# Mutating a minibinder against a cyanobacterial GST C-terminal domain-containing protein

The target was a GST C-terminal domain-containing protein from Cyanophyceae.

Target sequence: MRNTHGCEPSNWQIIDSYLYAPAILTIVIQRFIVPSQGGKTDEDKVKNAVAPAKTAVEAIEALAVASPYLLGSQVTLADFFLIPIFIYLLQAPEFEEIVAQTPKLRAWWDKANQLASVKKVCA

Starting binder: QESPFVRALEYPRARFRAIRDRAGGSGDEAGAEALEDLSPEDRREVTEVFDYFLSVFRDLRRVIRQ

All structures and outcomes below were computed, and none was confirmed by experiment.

## The connecting loop and the helices on either side

The first mutant combined D28E and G31D in the binder's loop. Asp28 had no stable contact, while Gly31 grazed target residues including Ser10 and Trp12. Predicted affinity roughly equalled that of the starting design, which remained the running best. Neither new side chain engaged the target, which probably explains the indifference.

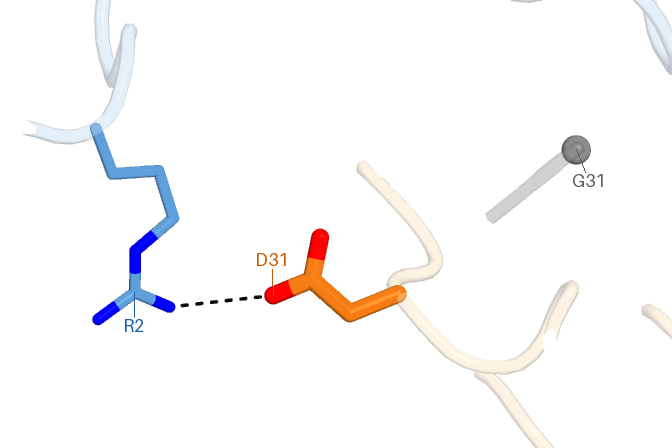
G31D near target Arg2, with the old binder overlaid on the new pose, the old side chain in gray, the new one in orange and target residues in blue. In every panel, a dashed line is a polar contact in that particular model; the description keeps to bonds found in a majority of the models.

Next came R17K and F57G. Arg17, in the binder's first helix, formed a salt bridge with target Asp16; Phe57, in the second, lay against target Ile87, Tyr88, Gln91 and Val121. With both mutations introduced, the prediction was looser binding. Lys17 kept the charge but missed the bridge, and Gly57 left the patch largely uncovered. Shorter reach and lost hydrophobic burial could each have contributed.

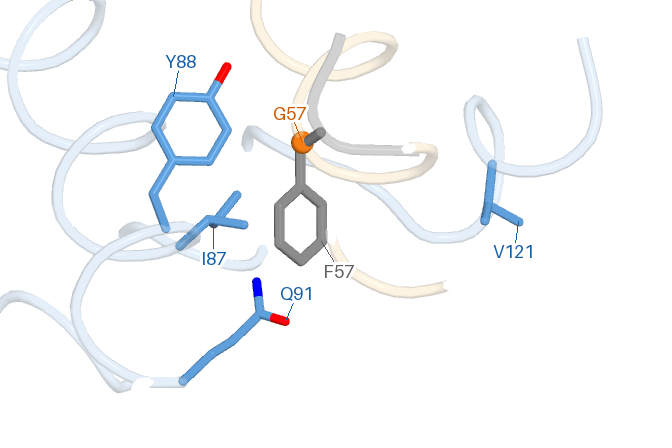
F57G beside target Ile87, Tyr88, Gln91 and Val121.

Q1E, R13G, F50L and V63T followed. Binder Arg13 held target Asp16 by a salt bridge and a hydrogen bond and leaned on target Tyr20 and Phe81. Binder Phe50 covered target Phe80, Ile83 and Pro84, while Gln1 and Val63 made only glancing contact. In the models, this set appeared to compromise binding severely. Gly13 lost nearly all of arginine's contacts and Leu50 fell short of target Ile83, which likely outweighed Thr63 settling against target Ser36.

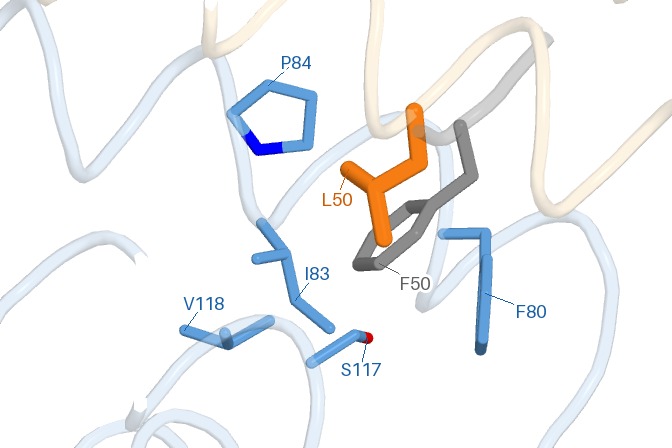
F50L facing target Phe80, Ile83 and Pro84.

Another mutant carried R20H, A32V, L35F and I64L. Binder Arg20 rested on target Trp12 and Leu77, Ala32 skimmed target Leu71 and Thr76, and Ile64 met target Phe32. Binder Leu35 paired backbones with target Val75 and also touched target Thr76 and Phe80. The predicted effect on affinity was beneficial, and this became the running best. His20 kept its predecessor's partners, Val32 had no steady partner, Phe35 kept the backbone bond and target Phe80, and Leu64 added target Ser36. An aromatic ring may suit that hydrophobic edge, but no mutation was tested alone.

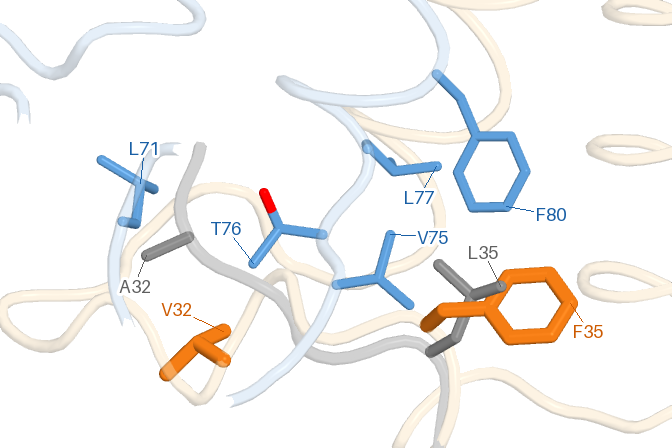
L35F and A32V near target Leu71, Val75, Thr76, Leu77 and Phe80.

## Target Asp16 and the stretch around Val75

R17S, F35R, V46I and V56I changed the binder's Arg17 bridge to target Asp16, its Phe35 anchor on target Val75, and valines lying against target Leu77 and Phe80 (Val46) or just brushing target Tyr88 (Val56). Relative to the running best, they made a poorer predicted binder. Ile46 kept its contacts and Ile56 gained packing, but Ser17 lost the bridge and Arg35 let go of the target. The extra methyl groups apparently could not repay those losses.

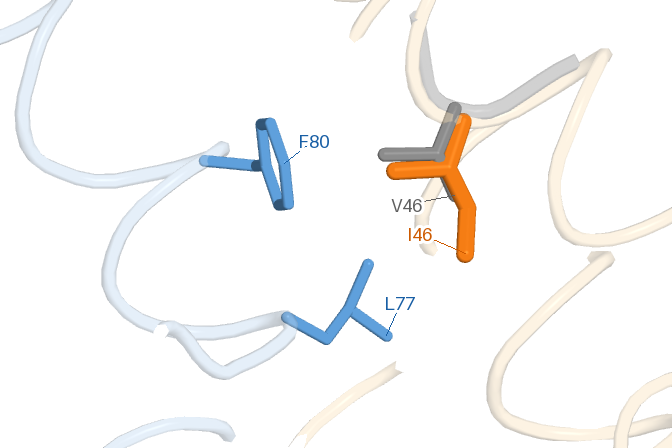
V46I against target Leu77 and Phe80.

R17L, E33H and V63E revisited the same bridge, along with binder Glu33, whose backbone hydrogen-bonded to that of target Leu77, and Val63, which grazed target Ser36. The computed affinity trailed that of the running best. Leu17 could not pair with an acid, His33 lost the backbone bond, and Glu63 stayed peripheral. Either missing polar link might account for the drop.

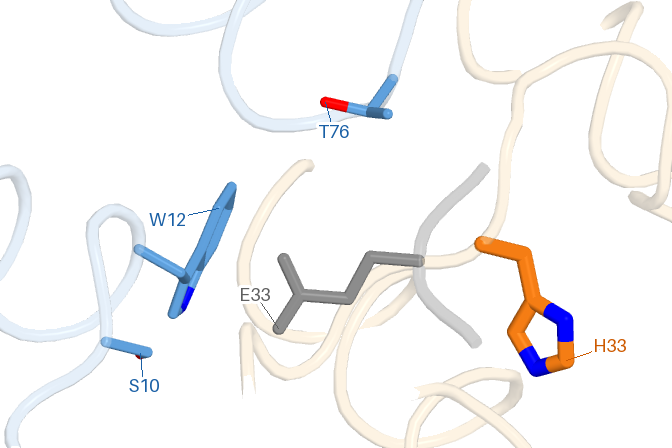
E33H near target Ser10, Trp12 and Thr76.

## The aromatic residues of the first helix

F5K, F16H, S26P and F35L were tried together. Binder Phe5 touched target Ile33, Phe16 sat among target Trp12, Phe80 and Phe81, and Phe35 lay on target Val75 and Phe80; Ser26 had no steady partner. The models showed looser binding. Lys5 retained its contact, His16 lost target Trp12, Pro26 stayed unengaged, and Leu35 lacked the backbone bond. Leucine had made that bond in the starting design, so the proline may have disturbed the loop. Histidine's more polar ring may also have suited the aromatic cluster less well.

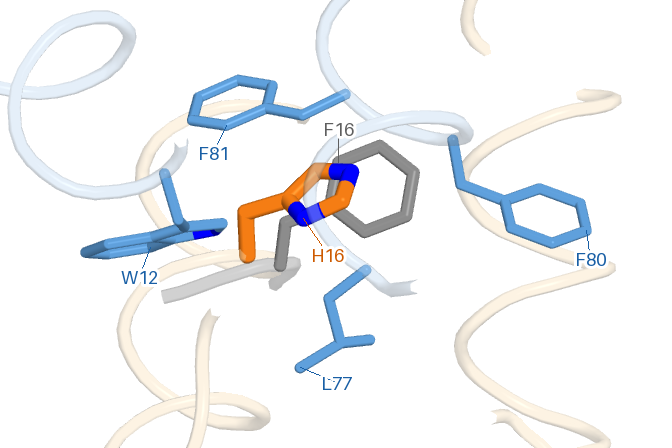
F16H among target Trp12, Leu77, Phe80 and Phe81.

F5W and A34I enlarged binder residues that touched target Ile33 and Gln74, respectively. The pair appeared to boost predicted binding and was carried forward. Trp5 spanned target Ile33 and Gln37, and Ile34 stayed on target Gln74. Nearby, binder Leu9 traded target Ile33 for Ile29, and Glu10 picked up target Leu25. Broader coverage at the rim is a plausible reason, though the credit cannot be divided.

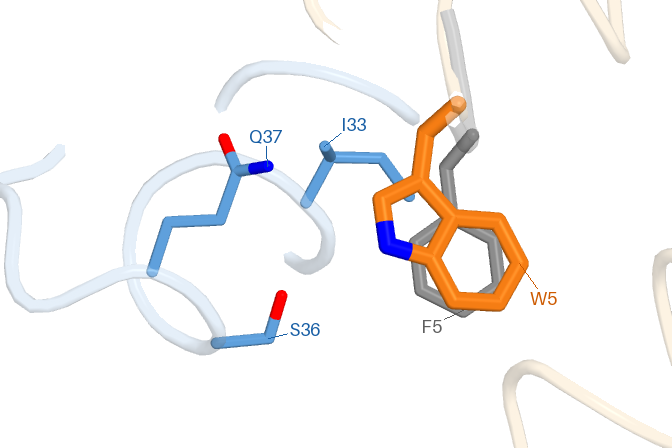
F5W beside target Ile33, Ser36 and Gln37.

## The arginines and the target's C-terminal end

R17I and L54Y replaced binder Arg17, which contacted target Trp12 and Asp16, and Leu54, which nestled against target Pro84, Ser117 and Val121. The expected effect on affinity was strongly detrimental. Ile17 touched target Asp16 without balancing its charge. Tyr54 shifted to target Ile87, Ala116 and Val121, and binder Arg61 lost its hydrogen bond to the backbone of target Val121. Besides the missing bridge, the ring may have fitted leucine's niche poorly.

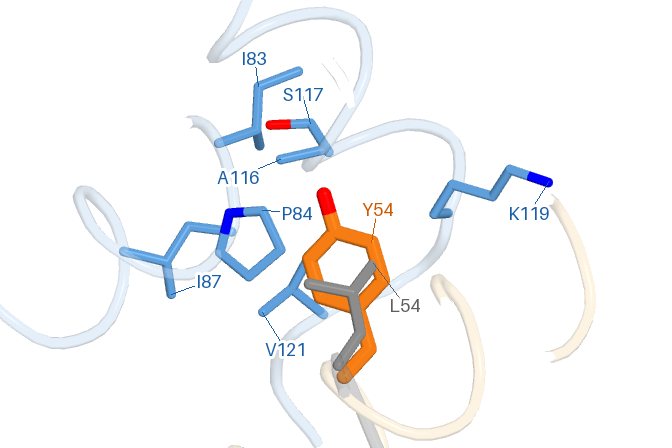
L54Y amid target Pro84, Ile87, Ala116, Ser117 and Val121.

L54Y returned alongside R13Q, V56T and R58N. Binder Leu54 occupied that same niche, Arg13 bridged to target Asp16, Val56 skimmed target Tyr88, and Arg58 had no stable contact. This was modelled as a poorer binder than the running best. Gln13 kept hydrogen bonds to target Asp16 but gave up the charge pairing, while Thr56 and Asn58 added nothing. Tyr54 packed only against target Ile87, and binder Arg61 lost its bonds to target Val121 and Cys122, again suggesting that tyrosine unsettled this corner.

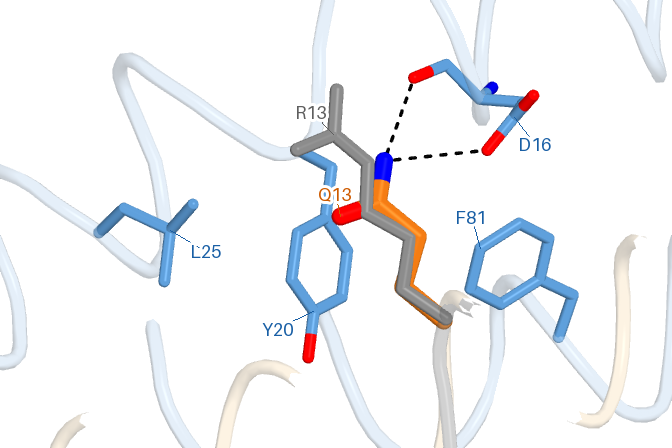
R13Q with target Asp16, Tyr20, Leu25 and Phe81.

## The rim and the central hydrophobic patch

E10M, E33L and R65H altered binder Glu10 on target Leu25, Glu33 on the backbone of target Leu77, and Arg65, which brushed target Ala123. Predicted affinity about matched that of the running best, so the mutations were not kept. Met10 held the same contact, Leu33 preserved the backbone bond and added packing, and His65 made no steady contact. A bond between backbones can plausibly tolerate quite different side chains, provided the loop stays in place.

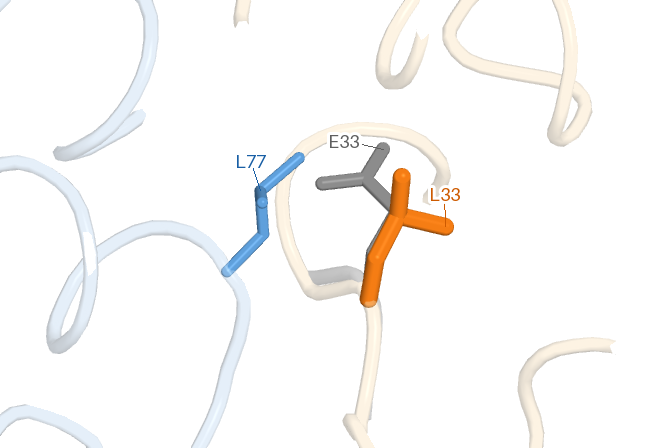
E33L next to target Leu77.

The next mutant combined E33G, I34A, F53H and F57Y. Binder Glu33 and Ile34 met target Leu77 and Gln74, Phe53 covered target Tyr20, Pro84, Ile85 and Tyr88, and Phe57 occupied the patch around target Ile87. Introducing these loosened the computed binding. Gly33 kept the backbone bond, and His53 and Tyr57 gained hydrogen bonds to target Tyr20 and Gln91, respectively. However, Ala34 lost its packing and His53 lost target Ile85. New hydrogen bonds may not have repaid the cost of burying polar groups and surrendering nonpolar contact.

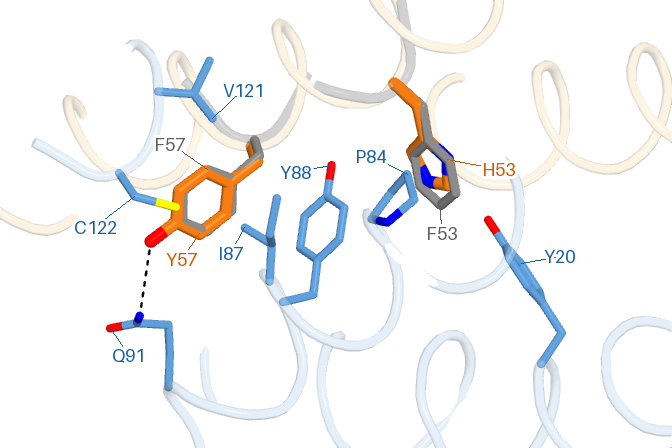
F57Y and F53H with target Tyr20, Pro84, Ile87, Tyr88 and Gln91.

H20M, G31S and F50E changed binder His20 on target Trp12, the lightly engaged Gly31, and Phe50 on target Phe80, Ile83 and Pro84. By prediction, they compromised binding badly. Met20 added target Leu77, Ser31 made no stable contact, and Glu50 lost target Ile83. The likeliest culprit was a carboxylate pressed against a nonpolar surface.

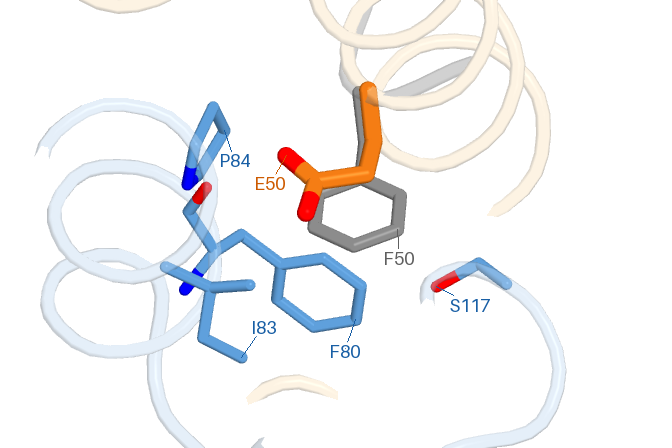
F50E facing target Phe80, Ile83, Pro84 and Ser117.

R13K, V46T, F53L and L54Q involved binder Arg13 at target Asp16, Val46 at target Leu77 and Phe80, and Phe53 and Leu54 around target Pro84. The computed effect on affinity was detrimental. Lys13 preserved the salt bridge but lost target Phe81, and Thr46 kept its neighbours. Leu53 lost target Tyr20 and Ile85, while Gln54 touched only target Ile87. Thinner hydrophobic packing seems a reasonable explanation.

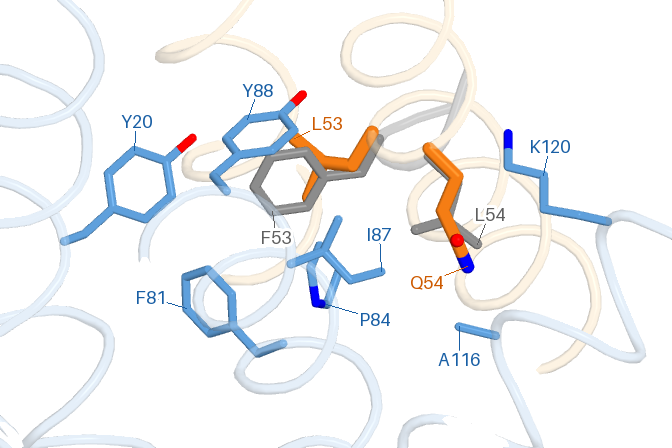
F53L and L54Q near target Tyr20, Pro84, Ile87 and Tyr88.

## The binder's N-terminus

Q1S, E2V and A23V changed binder residues that had no steady contact with the target. Relative to the running best, they made a better predicted binder, and all were carried forward. The backbone of Ser1 hydrogen-bonded to target Gln37, Val2 settled on target Ile33 and Val34, and Val23 just reached target Leu77. The gain probably came from putting an idle terminus to work on a nonpolar patch, although no mutant separated the changes.

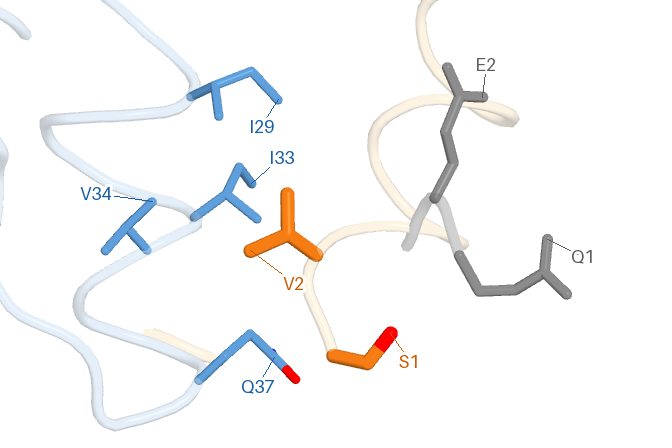
E2V and Q1S near target Ile29, Ile33, Val34 and Gln37, with the old binder overlaid on the new pose.

## The helical face over target Phe80 and Pro84

F16D, G27V, F53Y and L54P came together. Binder Phe16 lay on target Phe80 and Phe81, Phe53 and Leu54 flanked target Pro84, and Gly27 was unengaged. Predicted affinity fell far below that of the running best. The binder could not be placed reliably, so no contacts explain the result. A charge facing aromatic rings and a proline within a helix are both chemically plausible causes.

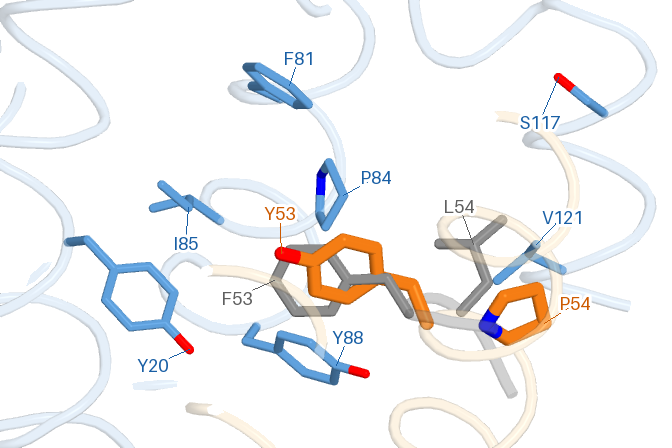
F53Y and L54P with target Tyr20, Pro84, Tyr88, Ser117 and Val121.

L9A, E10Q and F50W altered binder Leu9 on target Ile24, Ile29 and Tyr88, Glu10 on target Leu25, and Phe50 on target Phe80, Ile83 and Pro84. Looser binding was predicted. Trp50 kept the old contacts, hydrogen-bonded to the backbone of target Phe80, and reached target Leu115, Ala116 and Lys119. Gln10 held its place, but Ala9 retained only its backbone bond to target Tyr20, and the binder's N-terminus lost some of its grip. Those losses may have outweighed the larger ring's contacts, or the ring itself may have shifted the binder.

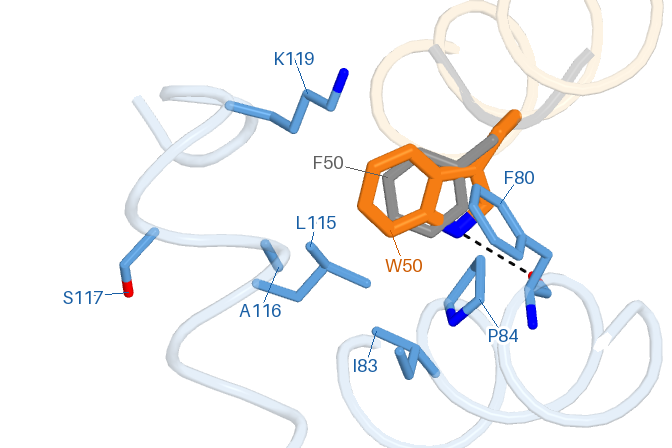
F50W among target Phe80, Ile83, Pro84, Leu115, Ala116 and Lys119.

E10L, A30V, F50M and R61I revisited binder Glu10 and Phe50 at those same sites, along with Ala30, which grazed target Ser10, and Arg61, which hydrogen-bonded to the backbone of target Val121, Cys122 and Ala123. The set appeared to weaken modelled binding. Leu10 and Val30 changed little, Met50 missed target Ile83, and Ile61 lost contact, as did the binder's first two residues. Isoleucine's side chain cannot donate hydrogen bonds, which probably added to the cost of the lost packing.

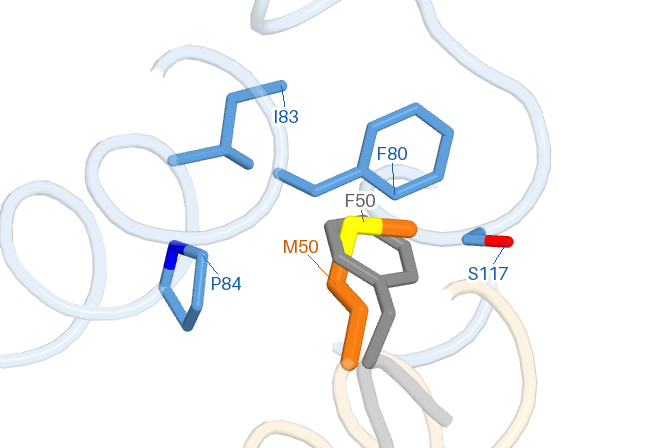
F50M beside target Phe80, Ile83, Pro84 and Ser117.

## The whole interface

The best design overall was the one made by adding Q1S, E2V and A23V to the earlier R20H, A32V, L35F, I64L, F5W and A34I. It was predicted to bind far better than the starting design, and its interface was modelled with confidence.

Final binder: SVSPWVRALEYPRARFRAIHDRVGGSGDEAGVEIFEDLSPEDRREVTEVFDYFLSVFRDLRRVLRQ

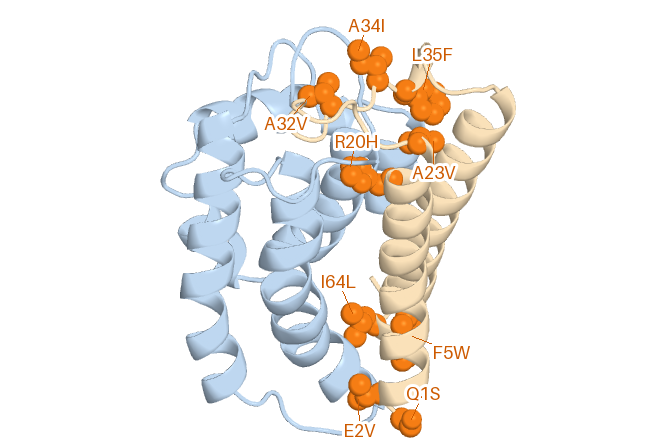
The final complex, with the target in pale blue, the binder in pale orange and side chains that differ from the start as orange spheres.

The predictions favored a hydrophobic centre over the target helix running from Leu77 to Gln91, supplied by binder Phe16, Phe50, Phe53, Leu54 and Phe57 and flanked by Leu9, Val46 and Leu60. They favored arginines around it: binder Arg13 and Arg17 for target Asp16, and binder Arg61 for the target's C-terminal backbone. In the loop, they favored keeping the backbone bonds from binder positions 33 and 35 to target Leu77 and Val75.

The improved mutants left that centre intact and had nonpolar side chains at the edges, including binder Val2, Trp5, Ile34, Phe35 and Leu64. Because mutations always came in groups, each individual preference is an inference. Taken together, the predictions argued against shrinking the central side chains or making them polar, placing tyrosine or proline at binder position 54, and replacing the anchoring arginines, even with lysine.